# Designing a minibinder against a Flavobacterium RelE/ParE family toxin

The surface this binder covers runs across the target's β-strands, a neighboring loop rich in prolines and aromatic residues, and the C-terminal tail. The target is a type II toxin-antitoxin system RelE/ParE family toxin from Flavobacterium, and the binder has 90 residues. Nothing here is measured: every structure and outcome is a computed prediction.

Target sequence: MIVWESRAKQELQEIYDYIFLNSPQNAENVITELVSTAENISNMPFKHPIEPYFNDENIRFVPKWSYKIIYLIGDIDITILSVFNTSQSSLRISR

Starting binder: SSRPVRNLKEFFERLKEMDPDDEYVEAMAESIAMYIMAQEESGKLSEEEAEEFLKELKDILEKKGFEVELNEELSPKMLEQYEELHEEMQ

In the starting model, the binder's second helix lies across the middle of the site, a short strand pairs with the tail, and the fourth helix reaches toward target Arg7. Each variant is compared with its parent, the best design so far. Residues belong to the binder unless marked as the target's.

## Variant 1

Against the target, the Tyr35Arg + Glu69Gly + Asn71Ser + Glu84Val form is predicted to perform far worse than the parent. Arg35 actually adds contact, including a hydrogen bond to the backbone of target Tyr53, which Tyr35 only grazes. However, Val84 gives up the salt bridge to target Arg7. Positions 69 and 71 keep their backbone hydrogen bonds to the tail, though a flexible glycine may destabilize the strand.

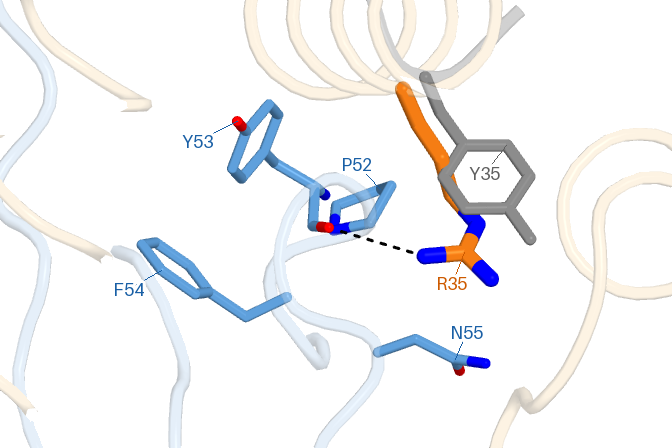
Tyr35Arg beside target Pro52, Tyr53 and Asn55, with the old side chain gray, the new one orange and target residues blue. In every panel, a dashed line is a polar contact in that particular model; the text counts only contacts that most of the models share.

## Variant 2

What Phe11Leu + Arg14Leu + Leu74Ile does, basically, is reduce predicted binding. Phe11 spans target Pro52 and Asn55, whereas the smaller leucine reaches only the proline. Position 14 loses a faint contact with target Ile50, and position 74 stays marginal. Thinner coverage of the loop is a plausible cause.

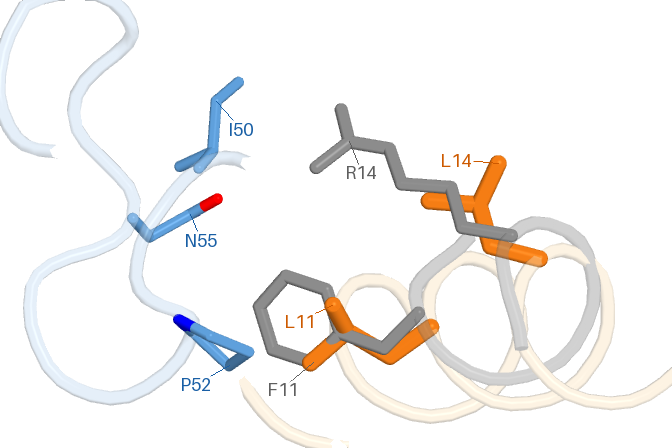
Phe11Leu and Arg14Leu near target Ile50, Pro52 and Asn55.

## Variant 3

Once Val68Gln + Gln81Tyr + Leu85Asp + Met89Val is in the sequence, expected affinity is lower. Leu85 and Met89 share a hydrophobic patch around target Phe54 and Leu81, and neither the charged aspartate nor the short valine holds on to it. That probably outweighs Gln68 reaching target Leu91. Tyr81 shifts from target Phe84 to Arg7.

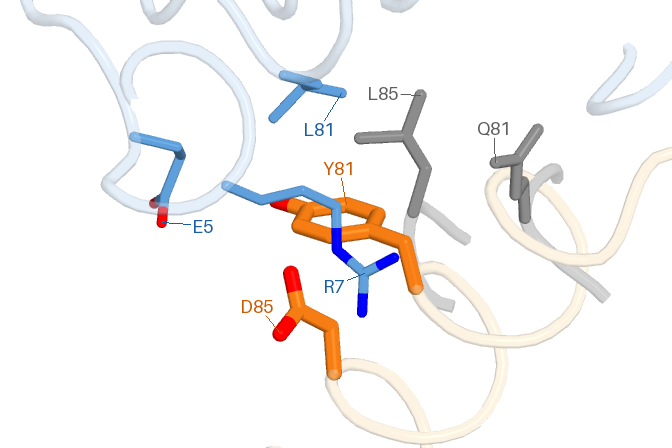
Gln81Tyr and Leu85Asp near target Arg7 and Leu81, with the old binder overlaid on the new pose.

## Variant 4

Met28Tyr + Leu70Ile + Leu74Glu + Gln81Tyr is worth a look, because it improves modelled binding. Tyr28 keeps methionine's contacts with target Pro52 and Phe61 and adds Pro49; flat aromatic rings often sit well against prolines. Tyr81 retains target Phe84 and hydrogen-bonds to target Glu11 and Ser82, bonds it lacks in variant 3. Ile70 settles against target Leu91, while Glu74 stays peripheral. The credit cannot be divided, and all four carry forward as the new parent.

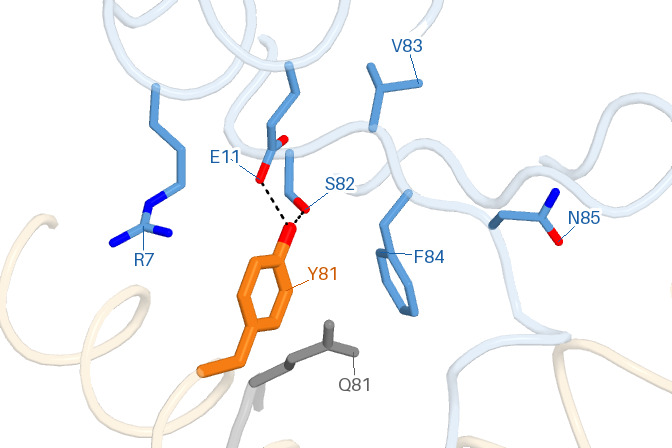
Gln81Tyr among target Glu11, Ser82 and Phe84.

## Variant 5

All told, the Glu26Thr + Tyr28Thr + Tyr35Ile + Leu85Gln variant is predicted to bind much more weakly. The model finds no reliable placement, so the new contacts are unknown. In the parent, both tyrosines cover target Pro52, Glu26 touches target Ile93, and Leu85 meets target Phe54. Shrinking both rings while making position 85 polar may remove too much hydrophobic contact.

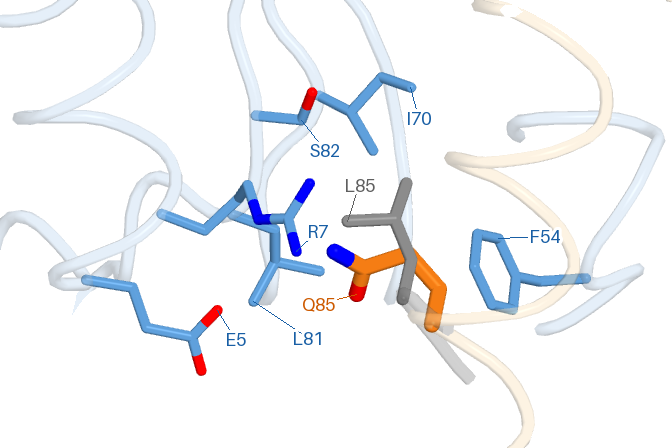
Leu85Gln with target Arg7, Phe54 and Ser82.

## Variant 6

The Ile32Met + Tyr35Ser + Met37Pro + Glu84Lys form performs far worse than the parent in the prediction. Ser35 keeps target Pro52 but loses Tyr53, Pro37 loses target Ser90, and Met32 makes no lasting contact. Lys84 replaces the salt bridge to target Arg7 with a like charge. Proline also lacks the backbone NH a helix needs, so it may distort the second helix.

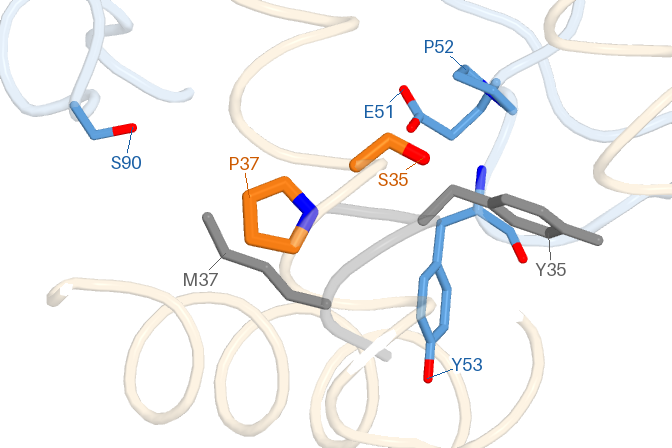
Tyr35Ser and Met37Pro with target Pro52, Tyr53 and Ser90.

## Variant 7

The net effect of Ala29Val + Phe66Glu + Glu88Tyr is to reduce computed binding. Val29 gains target Ile93, but Glu66 loses the contact Phe66 makes with target Arg95 and forms no salt bridge in return. Tyr88 trades a salt bridge with target Arg7 for a hydrogen bond to target Glu5. Either loss could be responsible.

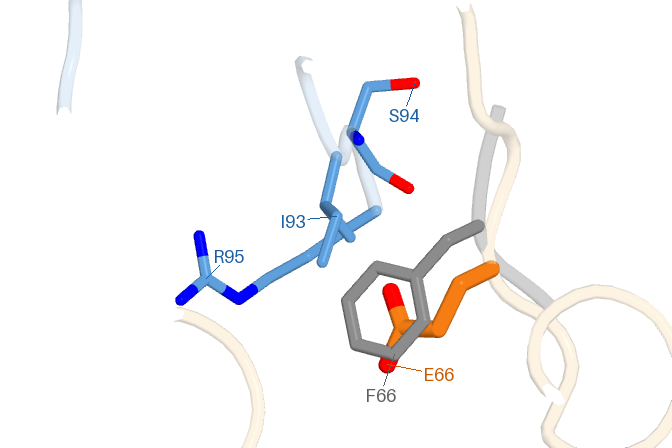
Phe66Glu beside target Ile93 and Arg95.

## Variant 8

With Ala33Leu + Glu69Asp + Asn71Asp in the sequence, predicted affinity is higher. Both aspartates preserve the backbone pairing with the tail and add salt bridges to target Arg92. Since Glu69 is already acidic yet makes no such bridge, geometry seems to matter alongside charge. Leu33 extends alanine's contact with target Leu91 to Ser90. Together these plausibly secure the tail, and the variant becomes the parent.

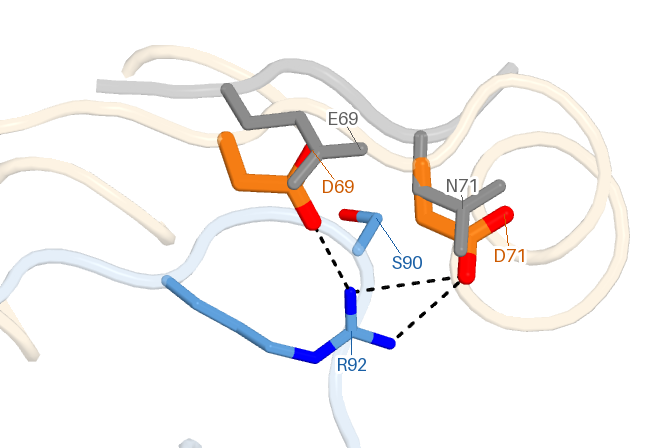
Glu69Asp and Asn71Asp beside target Ser90 and Arg92.

## Variant 9

Ala27Ser + Ser75Ala + His86Lys is worth a look, because it leaves predicted binding about where it is. Ser27 is small enough to reproduce alanine's contacts with target Phe61 and Lys68, and position 75 remains marginal. Lys86 keeps target Phe54 and adds Tyr53. Meanwhile, Glu30 loses its salt bridge to target Lys68 but gains hydrogen bonds to target Ser90. The parent stays.

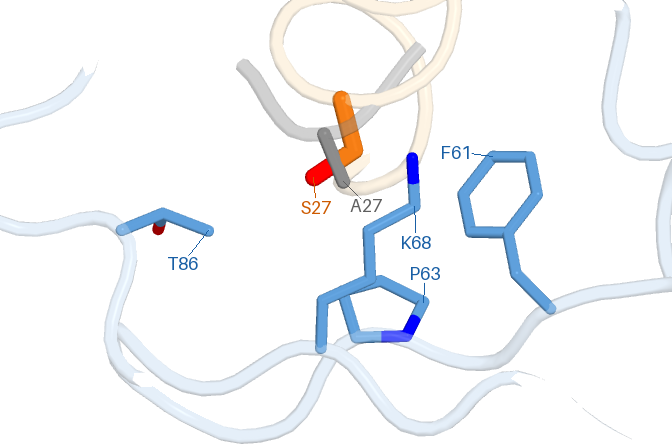
Ala27Ser near target Phe61 and Lys68.

## Variant 10

All told, Glu23Arg + Glu30Lys + Ser31Met + Ile70Val is expected to bind far more weakly. No dependable pose emerges, so only the parent offers clues. There, Glu30 pairs with target Lys68, and Ser31 hydrogen-bonds to target Glu51 and Lys68. A reversed charge and a bulky nonpolar neighbor probably suit that polar cluster poorly. Altered contacts at Glu23 (target Pro63) and Ile70 (target Leu91) may also contribute.

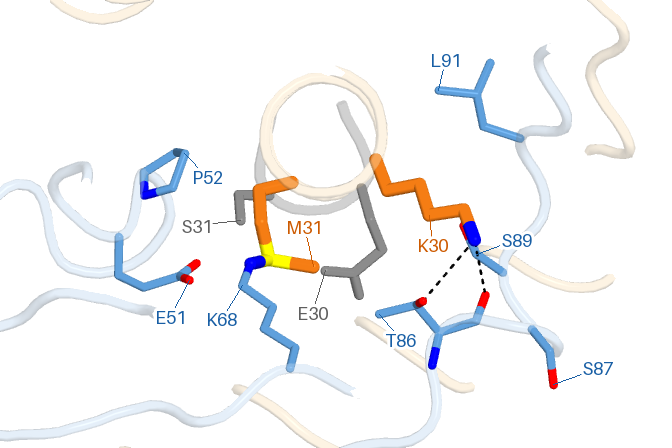
Glu30Lys and Ser31Met with target Glu51, Pro52 and Lys68.

## Variant 11

Against the target, the Ala27Ser + His86Lys + Glu87Lys form is modelled on a par with the parent, which is retained. Ser27 still touches target Phe61 and Lys68, though without its backbone hydrogen bond, and Lys86 again adds target Tyr53. Position 87 makes no steady contact with either charge, which likely explains its tolerance.

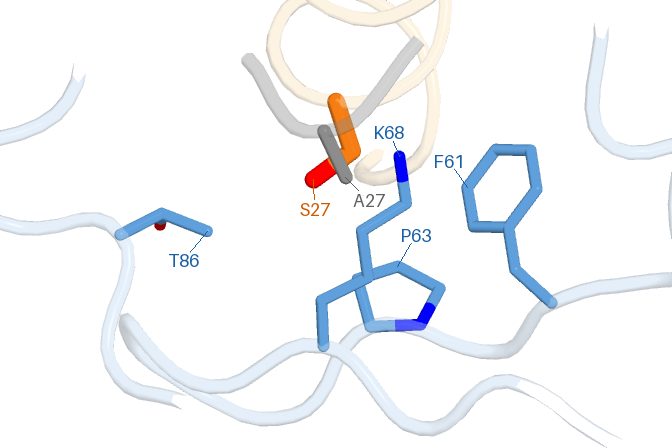
Ala27Ser with target Phe61, Pro63 and Lys68.

## Variant 12

What Asn7Gln + Phe11Leu + Tyr35Phe + Glu84Gln does is weaken predicted binding. Leu11 again loses target Asn55, Phe35 loses target Tyr53, and neutral Gln84 cannot form the salt bridge to target Arg7. Position 7 remains at the fringe. The swaps look conservative, but their losses may add up.

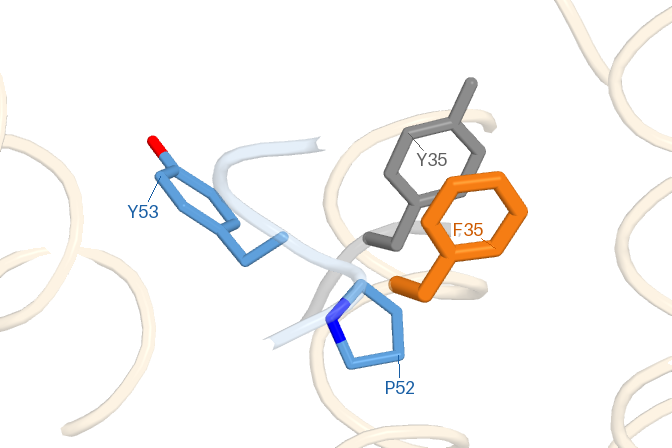
Tyr35Phe beside target Pro52 and Tyr53.

## Variant 13

Once Tyr24Arg + Val68Ile + Ile70Met + Ser75Asn is in place, computed affinity is lower. Tyr24 hydrogen-bonds to target His48 and lies against target Pro49, Phe61, Val62 and Pro63, whereas arginine retains only the prolines. Ile68 gains target Ile93, Met70 keeps target Leu91, and Asn75 hydrogen-bonds to target Ser90. These apparently fail to make up for the ring.

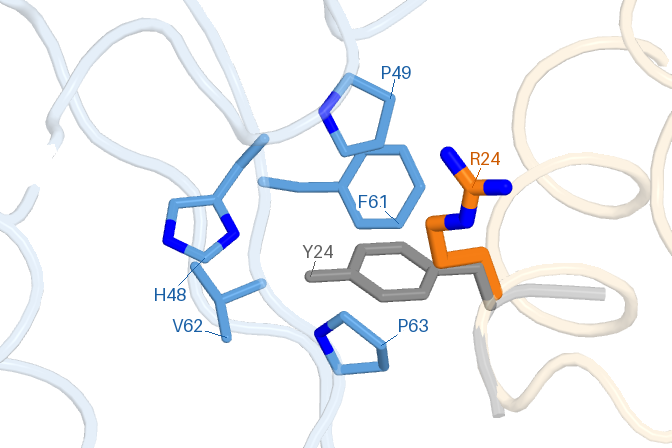
Tyr24Arg among target His48, Pro49, Phe61 and Pro63.

## Variant 14

Leu33Ala + Ile70Leu + Tyr81Gln + Tyr82Phe deserves a look, because it sharply impairs predicted binding. Three substitutions restore starting residues: Ala33 loses target Ser90, Leu70 still meets target Leu91, and Gln81 loses the hydrogen bonds to target Glu11 and Ser82. Phe82 touches more of the target but has no hydroxyl to bond with target Lys68. The missing polar contacts may matter more than the added packing.

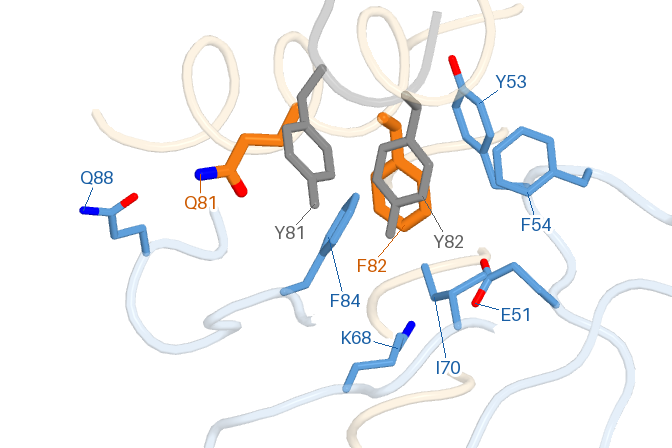
Tyr82Phe and Tyr81Gln near target Tyr53, Lys68 and Phe84.

## Variant 15

Overall, the Ala29Pro + Glu30Lys + Phe66Met + Tyr81Asp variant binds more weakly in the model. Lys30 exchanges the salt bridge with target Lys68 for a hydrogen bond to the backbone of target Thr86. Met66 loses target Arg95, and Asp81 loses target Glu11 and Ser82. Pro29 still touches target Leu91 but may strain its helix. No single cause stands out.

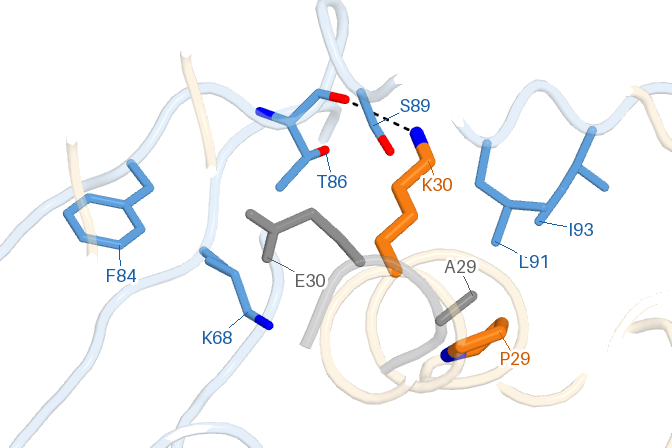
Glu30Lys and Ala29Pro near target Lys68, Thr86 and Leu91.

## Variant 16

The Phe11Asn + Glu30Val + Leu57Phe + Tyr82His form is predicted to perform far worse than the parent. Val30 and His82 both lose their bonds to target Lys68, plausibly leaving its charge poorly satisfied. Asn11 loses target Asn55 but hydrogen-bonds to the backbone of target Pro52, and Phe57 gains target Leu91. Those gains seem insufficient.

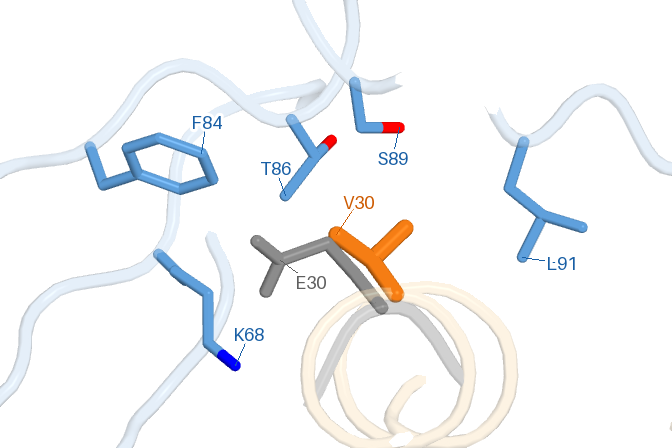
Glu30Val beside target Lys68, Thr86 and Leu91.

## What this target wants from a binder

The best design is variant 8, carrying Met28Tyr + Ala33Leu + Glu69Asp + Leu70Ile + Asn71Asp + Leu74Glu + Gln81Tyr. It has a confidently modelled interface and is predicted to bind better than the start.

Final binder: SSRPVRNLKEFFERLKEMDPDDEYVEAYAESILMYIMAQEESGKLSEEEAEEFLKELKDILEKKGFEVDIDEEESPKMLEYYEELHEEMQ

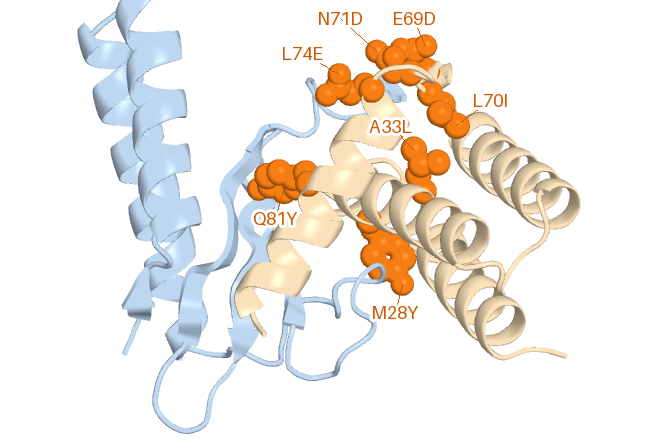
The final complex, with the target pale blue, the binder pale orange and side chains that differ from the start as orange spheres.

Every variant combines substitutions, so preferences at single positions are inferences. The predictions favor aromatic cover over the target's proline-containing loop, from Phe11, Tyr24, Tyr28 and Tyr35. Along the tail, they favor backbone pairing, Asp69 and Asp71 facing target Arg92, and hydrophobic Leu33, Phe66 and Ile70.

Around target Lys68, the preferred partners are polar: Glu30, Ser31 and the hydroxyl of Tyr82. On the fourth helix, the models favor Tyr81 reaching target Glu11 and Ser82, acidic Glu84 and Glu88 near target Arg7, and Leu85 and Met89 against target Phe54 and Leu81.

Small residues at positions 27 and 75 and lysines at 86 and 87 appear tolerated. The predictions argue against shrinking the interface aromatics, removing acids that face the target's basic residues, making position 85 polar, or putting proline into the second helix.